A cysteine at the end of a helix, beside a patch of valine and leucine, marks the site on this target, a NUDIX domain-containing protein from Alphaproteobacteria. The binder is a nanobody. All structures and binding effects here are computed rather than measured.

The target sequence: MTGRFPVSIKAVLLDQDIAPKDSVWLALNDRAEWELPGGRLEAGEQPPDCLRREVAEELGLNVAVGAILGSWVFEPIPQHPVVIIAYACQRLGQEDARLSAEHRAIARHPVVALAHLPLPGVYRHAIAEALCR

The starting nanobody: EVQLVESGGGLVQPGRSLTLSCAASGFTVGEYMMGWYRQAPGKQRELVAAISTGGTFYADSVKGRFTISRDNAKNSIYLQMNSLRPEDTALYYCALMGASGAPGTGSSDYYWGQGTQVTVSS

Structure prediction before any mutation:
């Protein structure tokens, strides 16, 4: 299909402050898949601002937005492709994460144990990019 | 066609060393992110080490003992495993992680080898 692609800005937020070390924040969506925090880029936003807004809404956390990790076309629902742009992020502050109404759950996952999760490969790739930097 | 073939596993005593090899075909190793995973009996497969153009990653349980490397001339990656412990016993898999040009829409975007068994026992 021709046309316009929605753009979703995603955060790789690694958390090393609590055991297990080297964990990543994920959110469980209505399809029972884990996804990176983030969401649709809105008119008038730059990608880092979108990400700060979405992470605050979804996790209740403030983040510093770092390097771009990559971009991909991803089709989570057939015939509904999305451009994913992923950024490395670091948590600011020590506040506890809070679940938003948009997700069934939020959790930190050990980065070494992601292969068994229902976690789309585009997100696993973005996390691996962050780990190797 | 992407293929990954692991070798170098075996039975060793605690404290000894092994080197695992992963020969790749169908792509150029140096241009992609690759890794070693392991799966112990009754456990889920877990990432042990990864290598990309940007650097390397090691799981906490193996830092300082294991080293991932690559040899572009042989189109291979390696895992040097030193100071092996019984808890390192597992089936070790080579993985092509998020290859450029791979289908980006599924949960199984990684390509896996068949695995090589490492058993650490006194």
């Amino acid at each position: 299909m021709t046309g316009r692609f929605p753009v979703s800005i995603k955060a790789v937020l690694l958390d090393q402050d609590i055991a297990p070390k080297d964990s990543v924040w994920l959110a469980l969506n209505d399809r029972a898949e884990w996804e990176l925090p983030g969401g649709r880029l809105e008119a008038g936003e730059q990608p880092p601002d979108c990400l700060r807004r979405e992470v605050a809404e979804e996790l209740g956390l403030n983040v510093a937005v770092g390097a771009i990790l990559g971009s991909w076309v991803f089709e989570p629902i057939p015939q509904h492709p999305v451009v994913i742009i992923a950024y490395a992020c670091q948590r600011l502050g020590q506040e506890d994460a809070r679940l938003s109404a948009e997700h069934r759950a939020i959790a930190r996952h050990p980065v070494v144990a992601l292969a068994h999760l229902p976690l789309p490969g585009v997100y696993r790739h973005a996390i691996a990019e962050a780990l190797c930097r | 066609e992407v293929q990954l073939v692991e070798s170098g596993g075996g039975l060793v005593q605690p404290g000894r060393s092994l080197t695992l090899s992963c020969a790749a075909s169908g792509f150029t190793v140096g241009e992609y992110m690759m890794g070693w995973y392991r799966q112990a009996p009754g456990k889920q497969r877990e990432l042990v080490a990864a290598i990309s153009t940007g650097g390397t990653f090691y799981a906490d349980s193996v830092k300082g003992r294991f080293t991932i490397s690559r040899d572009n001339a042989k189109n291979s990656i390696y895992l040097q495993m030193n100071s092996l412990r019984p808890e390192d016993t597992a089936l070790y898999y080579c993985a092509l992680m998020g290859a450029s040009g791979a289908p980006g829409t599924g949960s199984s975007d990684y390509y896996w080898g068949q695995g090589t068994q490492v058993t650490v026992s006194s």

Numbering runs sequentially along each chain, not by an antibody scheme. Initially, the binder's CDR2 loop meets target C132, V111, V112 and L131, while CDR1 and CDR3 lie along the target helix bearing R124, H125, A128 and E129. The framework reaches target V112 and H116. Every swap is in the binder, and each mutant is built on the best design so far.

What is the predicted binding consequence of G54→I, in brief? A steep decline. This CDR2 glycine only grazes target C132 and R133, and with isoleucine the nanobody cannot be placed reliably. The loop may need glycine's small size or its freedom to adopt unusual backbone angles.

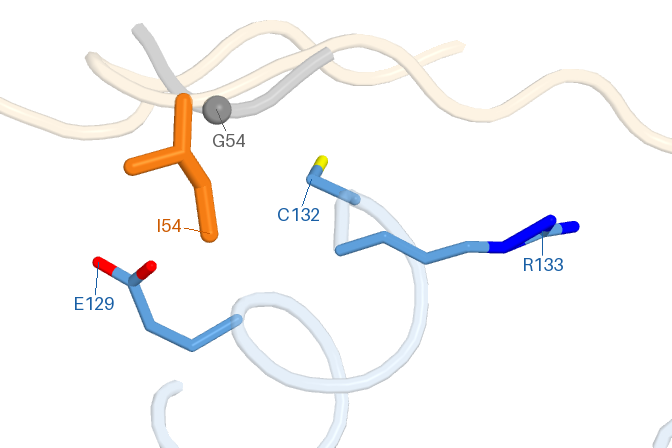
G54→I beside target E129, C132 and R133, with the old side chain gray, the new one orange and target residues blue. Here and below, any dashes link polar atoms that lie close in one sampled model; the description keeps to bonds found in a majority of the models.

Does the G55→E mutant hold the target more tightly? Seemingly not; its modelled grip loosens greatly. G55 in CDR2 forms a backbone-to-backbone hydrogen bond with target C132, whereas the mutant has no dependable binding position. Such a close approach plausibly leaves little room for a long, charged side chain.

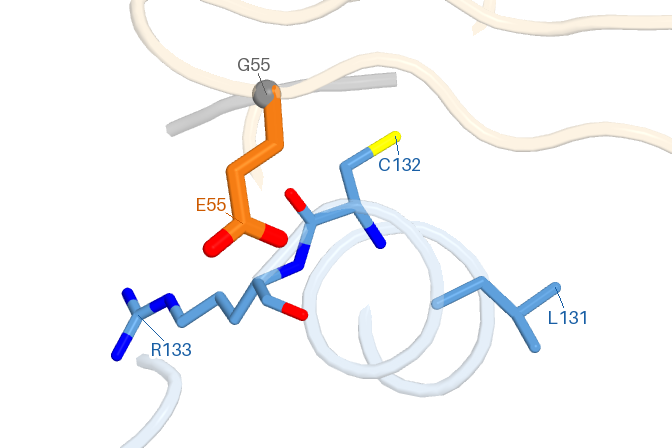
G55→E laid onto the earlier design's pose, with target L131, C132 and R133.

Does F57→G raise, lower or preserve predicted binding? It lowers it sharply. F57 in CDR2 rests against target V111, V112 and L131. Glycine has no side chain to cover this hydrophobic patch, which probably explains why no convincing complex emerges.

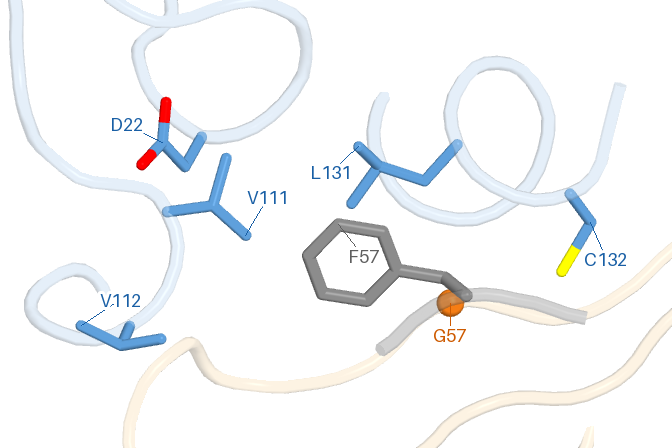
F57→G with target V111, V112, L131 and C132.

True or false: M33→F with D109→I changes binding very little? False; predicted binding deteriorates severely. M33 in CDR1 lies against target A128 and E129, and D109 in CDR3 brushes target R124. The mutant's placement is uncertain. A rigid ring might crowd the helix, or losing a negative charge near arginine might hurt, but the effects cannot be separated.

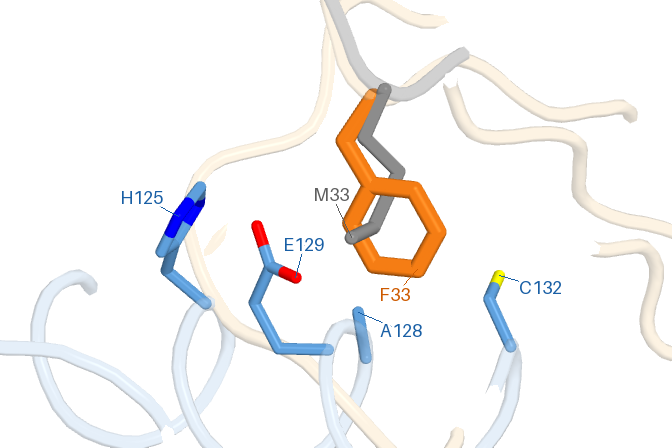
M33→F laid onto the earlier design's pose, with target H125, A128, E129 and C132.

How does G54→F compare with the best design so far in predicted affinity? It falls far short. Glycine's light contact with target C132 and R133 again gives way to an unresolved complex. Branched and aromatic side chains fare alike, suggesting that this part of CDR2 tolerates little bulk.

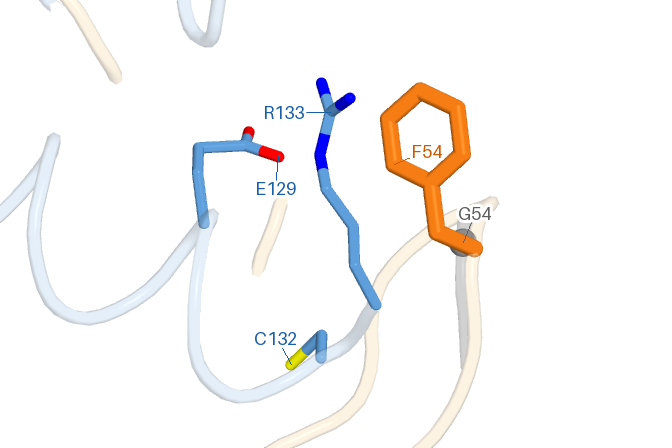
G54→F with target E129, C132 and R133.

Does M33→L make the nanobody bind better? Yes, predicted binding goes up. Methionine contacts target A128 and E129; leucine keeps A128 and trades E129 for H125. Elsewhere, framework E46 loses contact with target V112. Leucine's shorter, branched shape may sit more snugly on the helix. This mutant replaces the start as the best design so far.

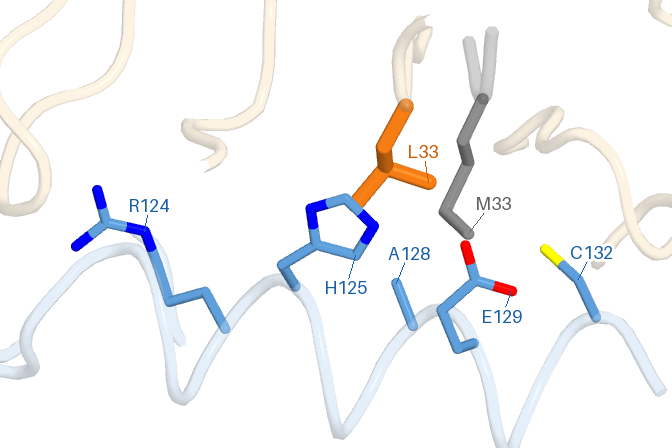
M33→L with target H125, A128 and E129.

What is the predicted effect of Y110→I on binding? Improvement. By now, this CDR3 tyrosine touches target A115 and R124 and hydrogen-bonds to the latter. Isoleucine retains only the packing against R124, but in CDR2, T56 gains a backbone hydrogen bond with target C132 and F57 gains contact with it. The smaller hydrophobic residue may let the whole nanobody settle more favorably. The swap is kept.

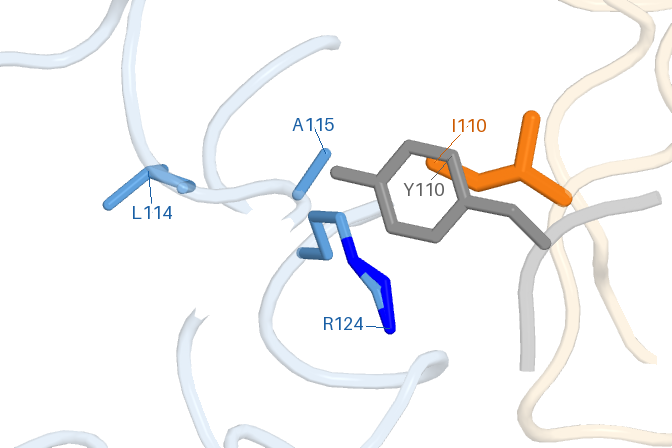
Y110→I with target L114, A115 and R124.

Does A50→F tighten the nanobody's hold? Seemingly not; its computed grip loosens. A50 in CDR2 scarcely reaches target C132, while phenylalanine presses on target A128 and L131. However, binder T56 loses its backbone bond to C132, and F57 loses contact with target V112 and C132. The new ring appears to act as a wedge, making its own contacts at its neighbors' expense, and A50 stays.

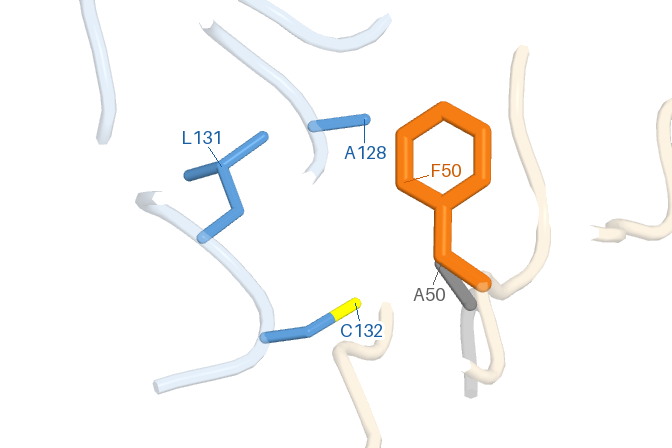
A50→F with target A128, L131 and C132.

Is predicted binding raised, lowered or preserved by G55→E with F57→Y? It is greatly lowered. Beforehand, G55 skims target C132 and F57 lies against target V112, L131 and C132; afterward, no arrangement is trustworthy. G55→E was damaging alone and could account for the loss, so the effect of tyrosine's added hydroxyl remains unknown.

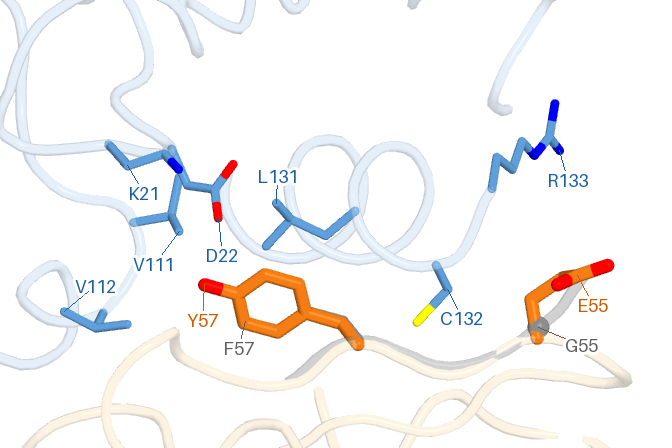
F57→Y and G55→E with target V111, V112, L131, C132 and R133.

True or false: S52→Y leaves binding nearly unchanged? False; modelled binding drops steeply. The small CDR2 serine sits directly against target C132, and the tyrosine mutant finds no clear seat. A large ring probably cannot fit where loop and helix come so close.

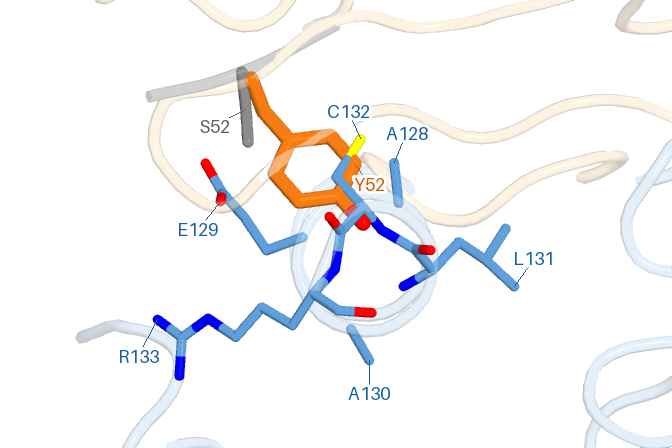
S52→Y laid onto the earlier design's pose, with target A128 through R133.

How does S52→N with A59→Y compare in expected affinity? It falls far below the best design so far. In CDR2, S52 contacts target C132 and A59 only brushes target V112. With both enlarged, the complex cannot be modelled with confidence. Crowding at 52 would fit the tyrosine result there, but either swap could be responsible.

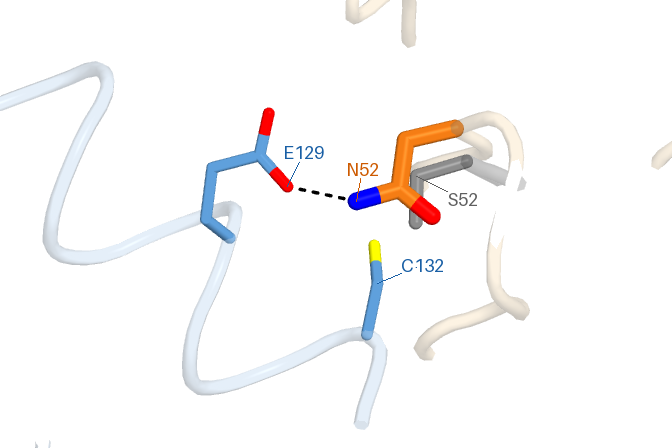
S52→N with target E129 and C132.

Does S100→P make for better binding? Yes, the prediction improves. Serine in CDR3 hardly meets target W72, whereas proline nestles against both W72 and V122. Its nonpolar ring suits these aromatic and aliphatic partners, and its restricted backbone may also steady the loop. P100 is carried forward alongside L33 and I110.

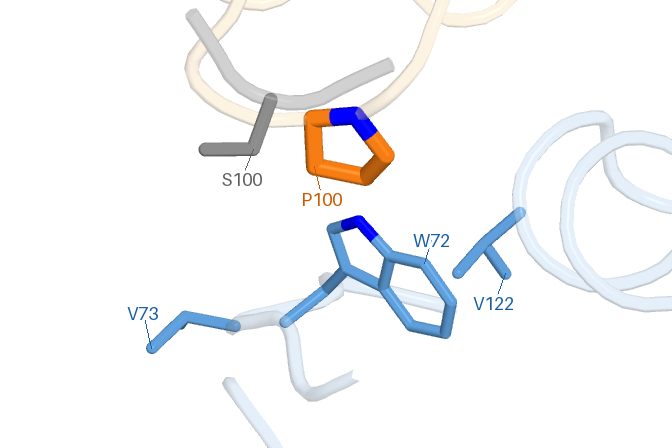
S100→P with target W72, V73 and V122.

Which word describes the predicted binding consequence of I110→A? Decline. Isoleucine leans on target R124, while alanine makes no lasting contact with the target. Given the earlier tyrosine result, this position seems to prefer an intermediate size, enough to reach the arginine without aromatic bulk. I110 stays.

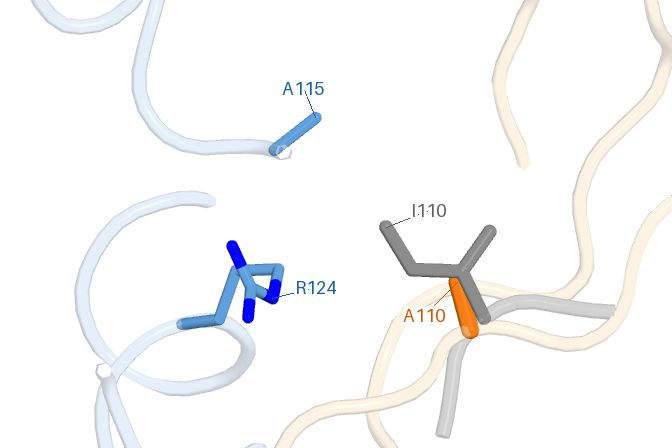
I110→A with target A115 and R124.

Does the S52→G mutant hold on more tightly? Seemingly not; its predicted grip stays similar. Contact between position 52 and target C132 fades, and binder T56 and F57 lose their links to that cysteine, while binder L33 gains one. These changes may roughly offset each other. Shrinking this position appears easier to tolerate than enlarging it, but S52 is retained.

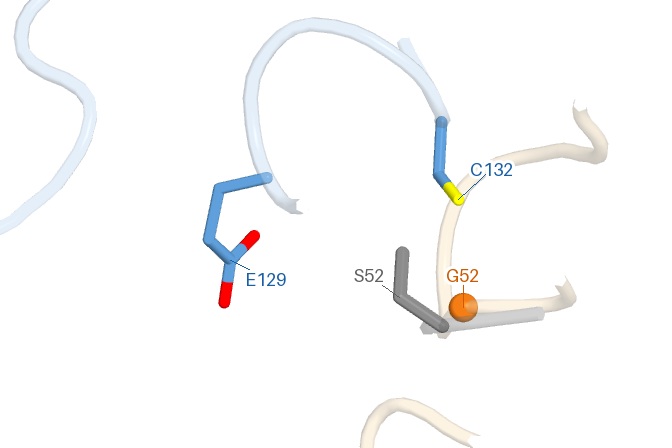
S52→G with target E129 and C132.

Does E31→S raise, lower or preserve computed binding? It roughly preserves it. Neither glutamate nor serine at this CDR1 position makes sustained contact with the target, so removing the charge presumably matters little to the interface. The swap is not kept.

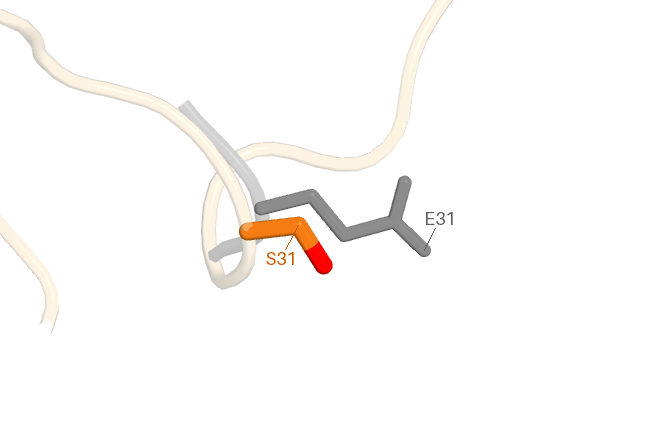
E31→S, with no target residue close enough to be drawn.

True or false: M97→I with G98→R makes little difference to binding? False; predicted binding improves. In CDR3, isoleucine keeps methionine's backbone hydrogen bond to target H125 and its packing against A128, but gives up R124. Arginine at 98, like glycine, only grazes target G121 and H125. The contacts do not explain the gain, and neither swap can be credited alone. Both are kept.

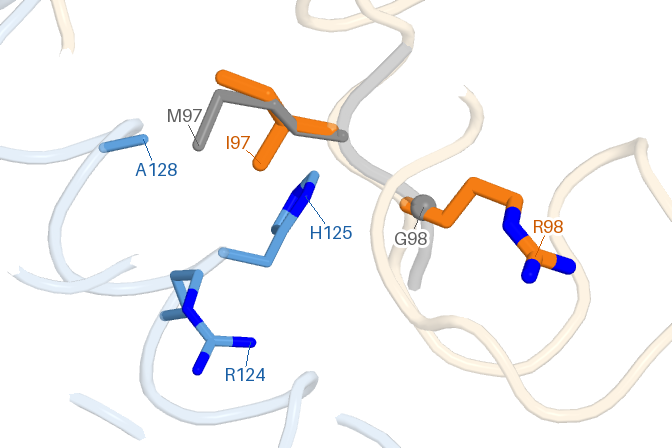
M97→I and G98→R with target R124, H125 and A128.

The best design overall combines M33→L, M97→I, G98→R, S100→P and Y110→I. It has a confidently modelled interface and is predicted to bind far better than the start.

Its sequence: EVQLVESGGGLVQPGRSLTLSCAASGFTVGEYLMGWYRQAPGKQRELVAAISTGGTFYADSVKGRFTISRDNAKNSIYLQMNSLRPEDTALYYCALIRAPGAPGTGSSDIYWGQGTQVTVSS

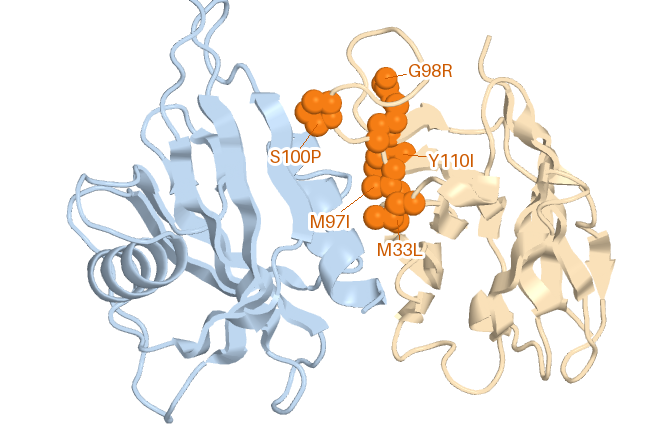
The whole final complex, with the target pale blue, the binder pale orange and side chains that differ from the start as orange spheres.

What, then, does this target want from a binder? The predictions favor a compact CDR2 around target C132: a small residue at 52, alanine at 50, and glycines at 54 and 55, with the backbones of G55 and T56 hydrogen-bonding to the cysteine. Beside them, aromatic F57 covers target V111, V112 and L131.

Elsewhere they favor medium-sized nonpolar side chains, with L33 against target H125 and A128, I110 against target R124, and P100 against target W72 and V122. I97 and R98 are supported only as a pair. In the final model, binder D109 also forms a salt bridge with target R124, and framework Q44 and L47 hydrogen-bond to target H116 and V112 respectively, though none of these is tested alone. The predictions argue against adding bulk at binder positions 50, 52, 54 or 55, and against stripping away the side chains at 57 or 110.